# Tuning a minibinder against a plant lipoyl-binding domain

The target is a lipoyl-binding domain-containing protein from flowering plants (Mesangiospermae).

Target sequence: MGTSLIPSSSKLSRNPNSFPPLHRNKPLIQAKIREIFMPALSSTMTEGKIVSWVKSEGDKLSKGESVVVVESDKADMDVETFYDDYLAAIMVDEGGVAAVGSAIAFLAETEEIS

Starting minibinder, 81 residues: RLRMIMMREELTPEEAEKYIEELIEEAIEEGNPIEIEIDENGIIQILITEYDDEGEPYITNIMFRRRGDKIIANIYIIFLQ

The two are predicted to dock like this:
């Protein structure tokens, strides 16, 4: 009978529809806006150039989508997002040059910020 | 054209410190080249040359900046093929 003492908590989840929707209205999670920085391909790279923005301000970024193409003296780099996000603001326009580590864009976790 | 995957994370200072320690420890254990510097804006930049299961190299570029009581991290995985 010791096993009967263990399953107690799991039975509450048998009615998961008692919590719809836990994510009602997808809360604006503090409108978390995070900068993304000009990447570096090597320690000798001091700046990069924005070749093109594949997405526009306000666009949703889905995992795996190309966001921006940046250029170093060695190669063009196609930057894909790993997480779902929104492109809240572009800080360096196409053709612009930015130092490695400088903010090139801001991303937001929710659509309300765009 | 090289493919690059961008990840952004928000970490506590303790999480960031632990992550950096693990990156350095792994790079030393694997013999992977690792470079660390702090730029004039206070961003910590890490570059590691790593190798996939097939032996192909890729670059991991990680940048940390303090923002309030949190650390903003950008992690770029750069595929060299």
């Amino acid at each position: 009978m010791g096993t009967s003492l263990i399953p107690s908590s799991s039975k509450l989840s048998r009615n998961p529809n008692s919590f719809p929707p836990l994510h009602r209205n997808k809360p604006l999670i503090q409108a978390k806006i995070r900068e993304i920085f000009m990447p570096a391909l090597s320690s000798t790279m001091t700046e990069g150039k924005i070749v093109s923005w594949v997405k526009s301000e306000g666009d949703k970024l889905s995992k795996g989508e190309s966001v921006v193409v940046v250029e170093s003296d060695k190669a063009d780099m196609d930057v894909e997002t790993f997480y779902d996000d929104y492109l809240a603001a572009i800080m360096v326009d196409e053709g612009g040059v930015a130092a490695v580590g400088s903010a090139i864009a801001f991303l937001a976790e929710t659509e309300e910020i765009s | 054209r090289l493919r690059m995957i961008m990840m952004r994370e928000e970490l506590t200072p303790e999480e960031a410190e632990k992550y950096i320690e693990e990156l350095i420890e792994e790079a030393i254990e694997e013999g992977n080249p690792i470079e660390i510097e702090i730029d004039e804006n206070g961003i910590i930049q890490i570059l590691i040359t790593e190798y996939d299961d097939e032996g192909e190299p890729y670059i991991t570029n990680i940048m940390f900046r303090r923002r309030g009581d949190k650390i903003i991290a950008n992690i770029y995985i750069i595929f060299l093929q």

In the starting model, the binder's first strand pairs with target residues D76 to F82 through backbone hydrogen bonds. Its other strands cover a neighboring target surface that includes hydrophobic I36, F37, P39 and L41, along with polar S42 and S43.

All structures and binding effects here are predicted by computation, and none has been measured in a laboratory. Each mutant is built on, and compared with, the best design so far, called the current lead.

## 1. R3K/M7I/R8E/I78N

Problem: What happens with three mutations in the pairing strand and one in the fifth strand?

Solution: R3K/M7I/R8E/I78N gives a predicted loss, so the starting design stays. Binder K3 keeps the salt bridge to target E80, but I7 loses target Y83, and E8 gives up a salt bridge to target D85. Polar N78 no longer rests against target L41, and the binder shifts. Lost hydrophobic packing may contribute, though no single mutation can be blamed.

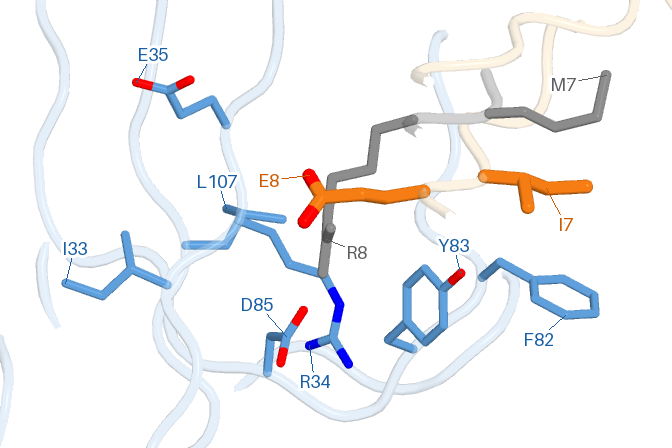
R8E and M7I near target R34, F82, Y83 and D85, with old side chains gray, new ones orange and target residues blue. These views use one predicted model apiece and draw its polar contacts as dashes; the text follows the consensus of the predictions, so the two can differ.

## 2. M6F/E54N

Problem: How does an aromatic ring in the pairing strand fare alongside a loop mutation?

Solution: M6F/E54N brings a large predicted gain and becomes the current lead. Binder F6 keeps methionine's backbone hydrogen bonds and its contacts with target I36 and L107, while trading target V79 and T81 for R34, E35 and Y83. Nearby, binder R8 switches its salt bridge from target D85 to E35. Since binder N54 makes no lasting contact, the likelier cause is the broad ring fitting between the two target strands.

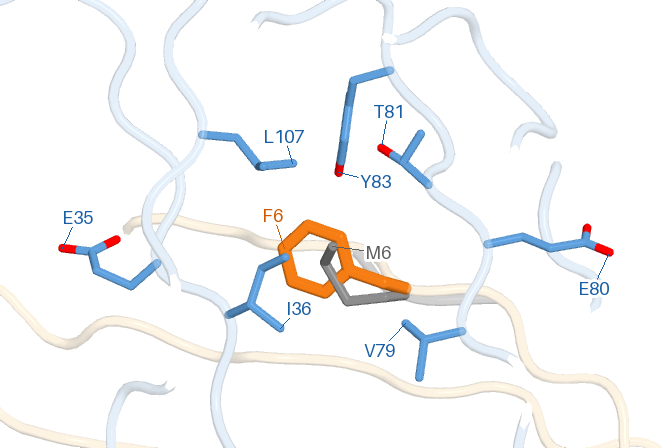
M6F among target E35, I36, Y83 and L107, with the old binder overlaid on the new pose.

## 3. R8I/Y76W

Problem: What does a more hydrophobic pair of interface side chains do?

Solution: Predicted affinity is lower for R8I/Y76W, which is dropped. Binder I8 reaches target I36 but cannot form arginine's salt bridge to target E35 or its hydrogen bond to the I33 backbone. Binder W76 adds contact with target I36 and V79 while losing tyrosine's hydrogen bond to F37. The pose moves, and binder F6 loses its backbone pairing with target F82. The added packing apparently fails to repay these costs.

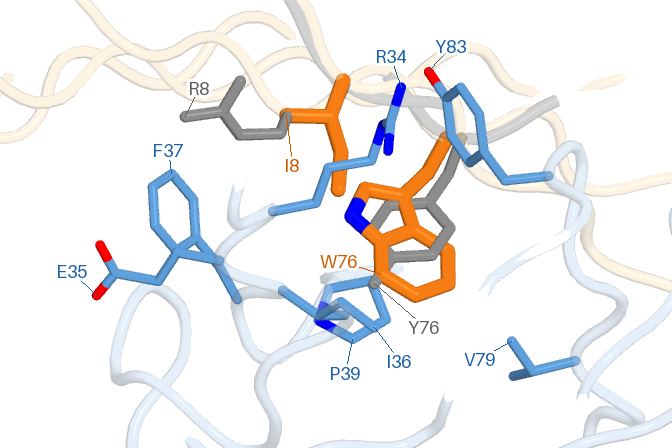
R8I and Y76W beside target R34, E35, I36, P39 and V79.

## 4. L11M/E15K

Problem: Do mutations outside the contact surface matter?

Solution: L11M/E15K is predicted to be harmful, and the current lead stands. Neither position holds a contact with the target before or after. Even so, the binder repositions, its R8 losing the hydrogen bond to target I33 and its M63 leaving target F37 and M38. The mutated residues' own contacts do not explain this.

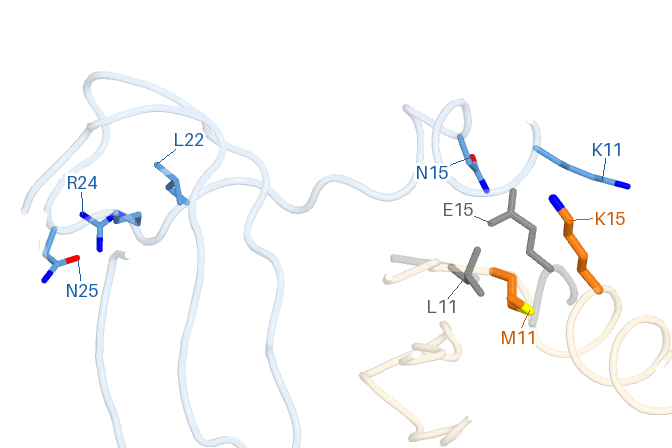
E15K and L11M with target K11, N15, L22, R24 and N25.

## 5. D39L/Y76F

Problem: What follows from removing a charge in the second strand and a hydroxyl in the fifth?

Solution: D39L/Y76F yields a predicted gain, and both mutations carry forward. Binder L39 meets target V100, where aspartate had no stable partner. Binder F76 gives up the hydrogen bond to the target F37 backbone but lies against target I36 as well as P39, in an adjusted pose. Both mutations match nonpolar side chains to nonpolar surface, so either could be responsible.

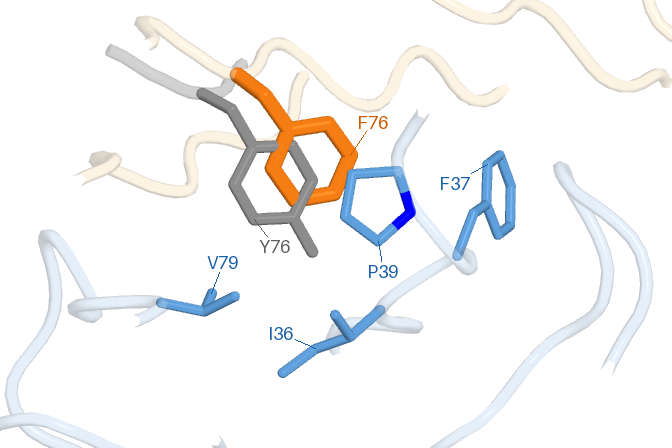
Y76F next to target I36, F37, P39 and V79.

## 6. L47I/Y58D

Problem: How does the binder respond to a leucine isomer and a new aspartate?

Solution: L47I/Y58D causes a large predicted loss and is discarded. In the current lead, binder L47 sits against target S42 and S43, while binder Y58 has no regular partner on the target. The mutant cannot be placed reliably, so its contacts are unknown. Different branching at position 47 could spoil the fit, or aspartate, a poor strand former, could unsettle the binder's sheet.

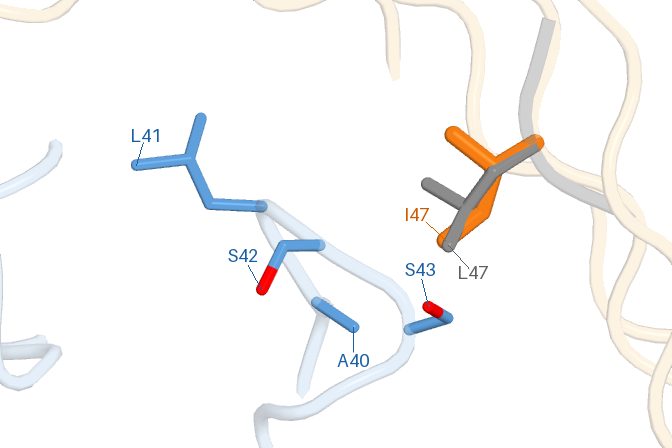
L47I overlaid on the earlier pose, near target A40, L41, S42 and S43.

## 7. E50D/F76G

Problem: What if one side chain is shortened and another removed?

Solution: Predicted affinity falls with E50D/F76G, so neither is kept. Binder E50 only grazed target P7, and D50 has no lasting contact. Glycine at position 76 removes the ring that covered target I36 and P39. As the pose changes, binder N74 also loses its hydrogen bond to target F37. Uncovering this hydrophobic patch plausibly outweighs new contacts at target S43 and G101.

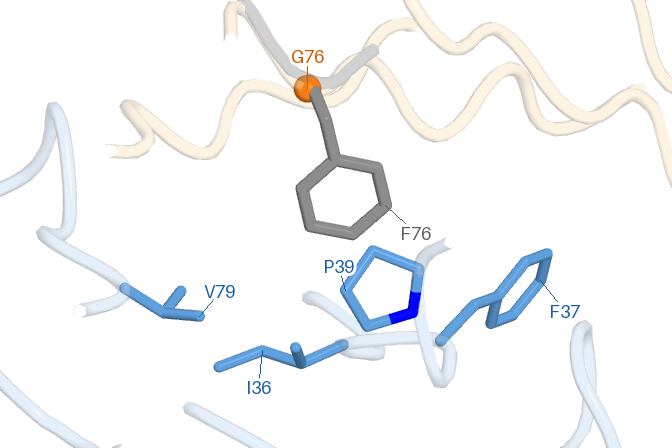
F76G beside target I36, F37, P39 and V79.

## 8. E15Q/L47R

Problem: What comes of an arginine in the third strand and a glutamine in the helix?

Solution: E15Q/L47R is predicted to be very harmful, leaving the current lead in place. Binder position 15 stays out of contact, while R47 loses leucine's packing against target S42 and S43. The shifted binder also loses contacts from its L2, E35 and N61 to target L41, S43 and A40, respectively. A long, charged side chain seems a poor match for this target loop.

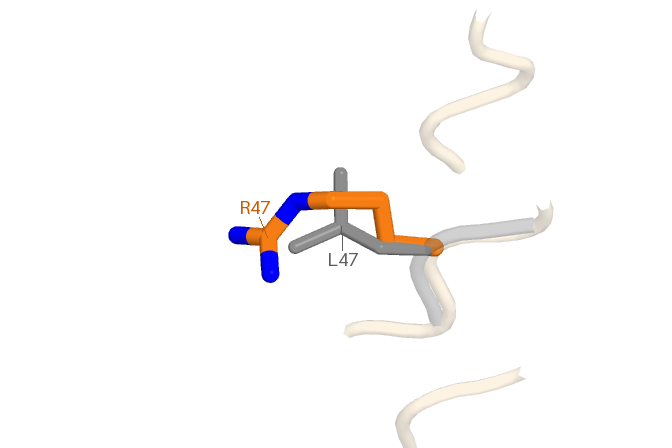
L47R, with the old binder overlaid on the new pose and no target residue near enough to draw.

## 9. M4W/M7E

Problem: What happens when two methionines in the pairing strand are replaced?

Solution: Predicted affinity is far lower for M4W/M7E, and it is set aside. Binder M4 had nestled among target P39, M77 and V79 while its backbone paired with target D78 and E80. Binder M7 had touched target F82. No dependable pose emerges for the mutant, but tryptophan may be too bulky for that space, and glutamate may suit the aromatic neighbor poorly.

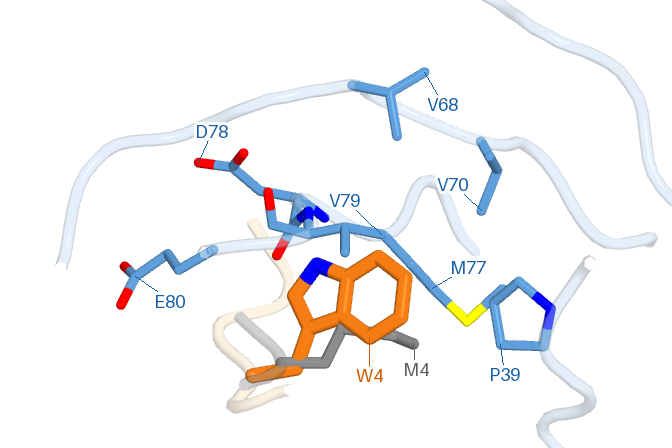
M4W overlaid on the earlier pose, among target P39, M77 and V79.

## 10. Y51K/R67L

Problem: What is the effect of adding one positive charge and removing another?

Solution: Y51K/R67L is predicted to be roughly neutral, and the current lead is retained. Binder position 51 has no persistent target contact in either form. Binder L67 loses arginine's salt bridge to target E35, and the pose shifts. That bridge appears dispensable, perhaps because binder R8 also pairs with the same glutamate.

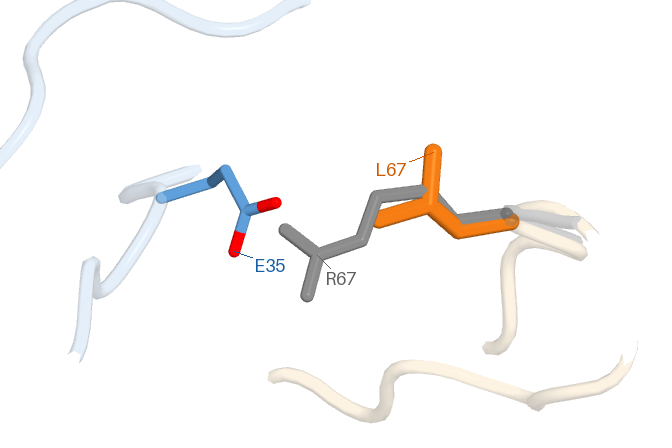
R67L with target E35.

## 11. R8Q/E26M/I77M/F79L

Problem: How does glutamine at position 8 fare with three mutations outside the interface?

Solution: The result for R8Q/E26M/I77M/F79L is a predicted loss, so none is adopted. Binder Q8 replaces the salt bridge to target E35 with a hydrogen bond to its backbone, while binder R65 takes up a bridge. Binder M26 brushes the target around S9 to S13, and binder M77 and L79 make no stable contact. In the altered pose, binder N61 loses packing on target A40, and binder N74 loses a hydrogen bond to target E35. The cause could lie with any of the mutations.

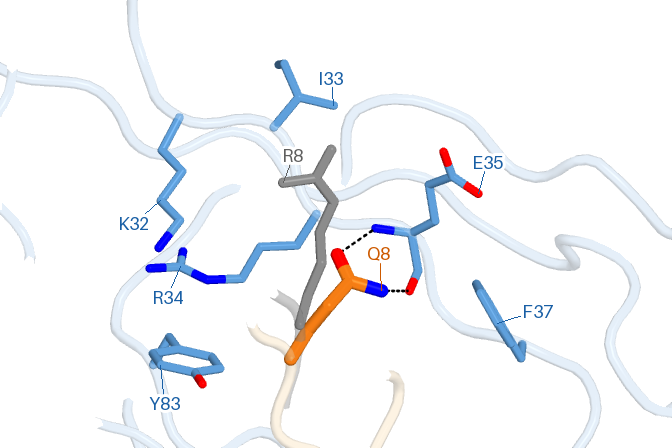
R8Q near target K32, R34, E35 and Y83.

## 12. S1A's neighbor in size, and three more changes: R1S/Y19K/M63L/R67E

Problem: What do three charge changes and a methionine-to-leucine swap do together?

Solution: Predicted affinity is higher with R1S/Y19K/M63L/R67E, which becomes the current lead. Binder L63 keeps target F37 and adds V100 and G101. The other mutations shed contacts: binder S1 retains only target D76, binder K19 leaves target L12, and binder E67 puts a like charge beside target E35. Better hydrophobic packing by L63 is the most plausible source of the gain, although it is not tested alone.

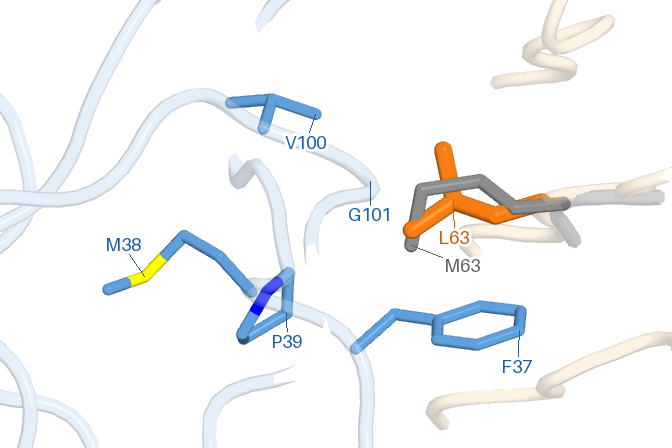
M63L among target F37, V100 and G101.

## 13. R3F/F6L/L23M/N61Q

Problem: What if the pairing strand's phenylalanine moves to position 3, alongside two conservative swaps?

Solution: R3F/F6L/L23M/N61Q produces a steep predicted loss and goes no further. It alters three binder residues at the interface: R3, which bridged to target E80; F6, which lay against target E35, I36, T81 and Y83; and N61, which hydrogen-bonded to the target A40 backbone. Binder L23 had no steady contact. Without a trustworthy pose, the effects cannot be separated.

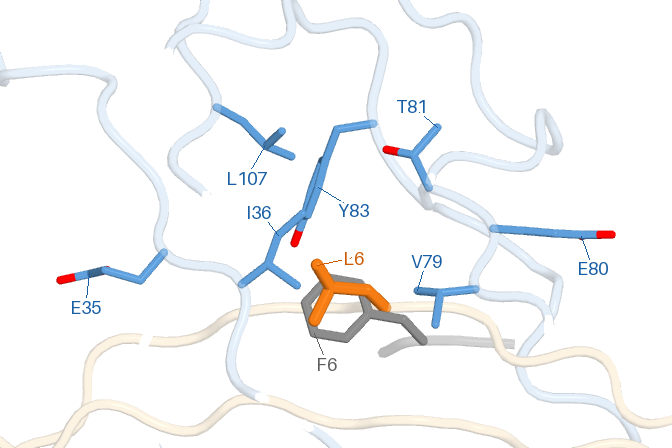
F6L with target E35, I36, T81 and Y83.

## 14. R3W/F76N

Problem: How does adding a ring at position 3 combine with removing one at position 76?

Solution: R3W/F76N is predicted to be strongly harmful and is not kept. Its placement on the target is uncertain. Tryptophan cannot reproduce arginine's salt bridge to target E80, and small, polar asparagine is an unlikely substitute for a ring over target I36 and P39. Either could account for the result.

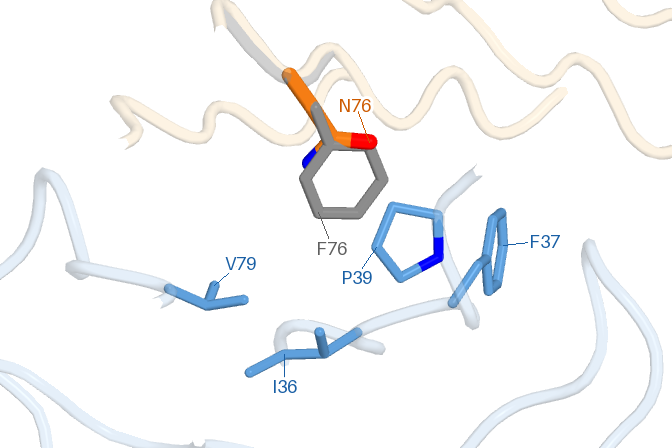
F76N overlaid on the earlier pose, beside target I36, F37 and P39.

## 15. R8Q/E9M/E22K/E26L

Problem: What does R8Q do when three glutamates change with it?

Solution: Predicted affinity is essentially unchanged for R8Q/E9M/E22K/E26L, so the current lead stays. Binder Q8 again swaps the salt bridge for a hydrogen bond to the target E35 backbone, keeping its contacts with target R34 and Y83. The other three positions remain without stable target contacts. This suggests that position 8 can do without a positive charge.

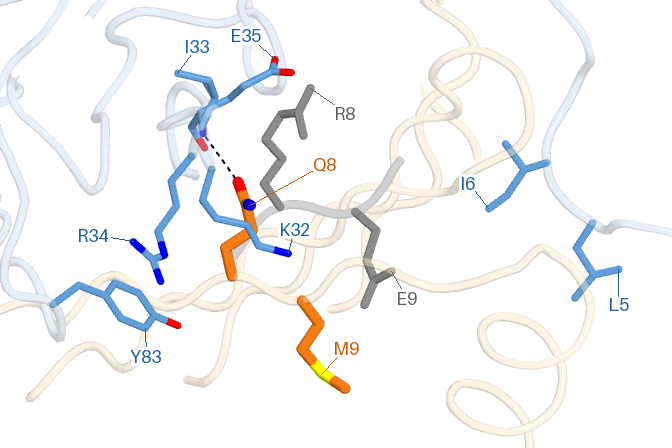
R8Q and E9M near target K32, R34, E35 and Y83.

## 16. S1A/E9Q/E26D/L63K

Problem: What results from lysine at position 63 plus three modest substitutions?

Solution: A large predicted loss rules out S1A/E9Q/E26D/L63K. Binder S1 had touched target D76, while binder E9 and E26 had no lasting contacts. The mutant has no reliable pose, but L63K is the main suspect, since it puts a charge where leucine covered target F37, V100 and G101.

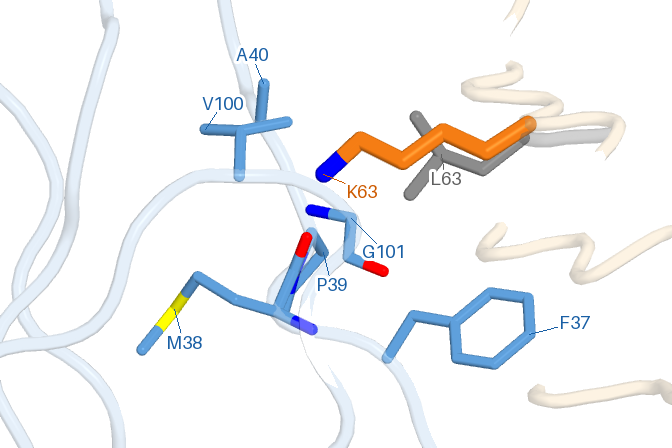
L63K overlaid on the earlier pose, near target F37, V100 and G101.

## The final design

The best design overall is mutant 12, which carries R1S/M6F/Y19K/D39L/E54N/M63L/R67E/Y76F relative to the start. Its predicted affinity is far higher than the starting design's, and its interface is modelled with confidence.

Final sequence: SLRMIFMREELTPEEAEKKIEELIEEAIEEGNPIEIEILENGIIQILITEYDDNGEPYITNILFRREGDKIIANIFIIFLQ

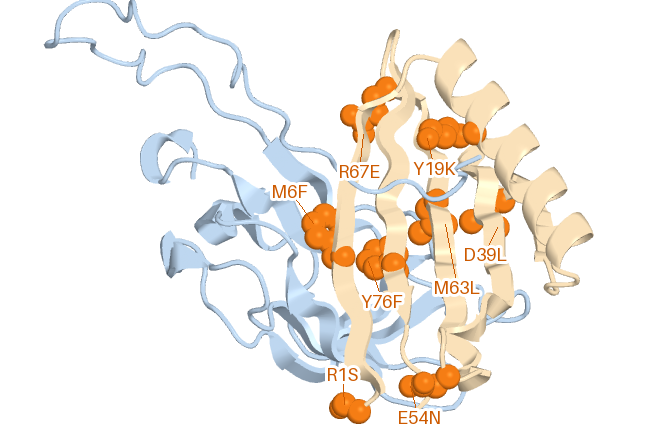
The whole final complex, with the target pale blue, the binder pale orange and side chains that differ from the start as orange spheres.

## What this target wants

The predictions favor a binder strand whose L2, M4 and F6 pair with the backbone of target D76, D78, E80 and F82. Along it, they favor flexible methionine at position 4, an aromatic ring at 6 and arginine at 3, opposite target E80. Binder position 8 appears to accept arginine or glutamine, both able to bond with target E35.

Beside that strand, the preferred binder side chains are hydrophobic: F76 on target I36 and P39, L63 on target F37 and V100, L39 on target V100, and I78 on target L41. Binder L47 covers target S42 and S43, while binder N61 and N74 hydrogen-bond to the target backbone. A salt bridge from binder position 67 seems optional.

Because the mutations come in groups, individual warnings are inferences. Still, the predictions disfavor binders with a positive charge at 47 or 63, tryptophan at 4, an aromatic residue at 3, or a small or polar replacement for the ring at 76.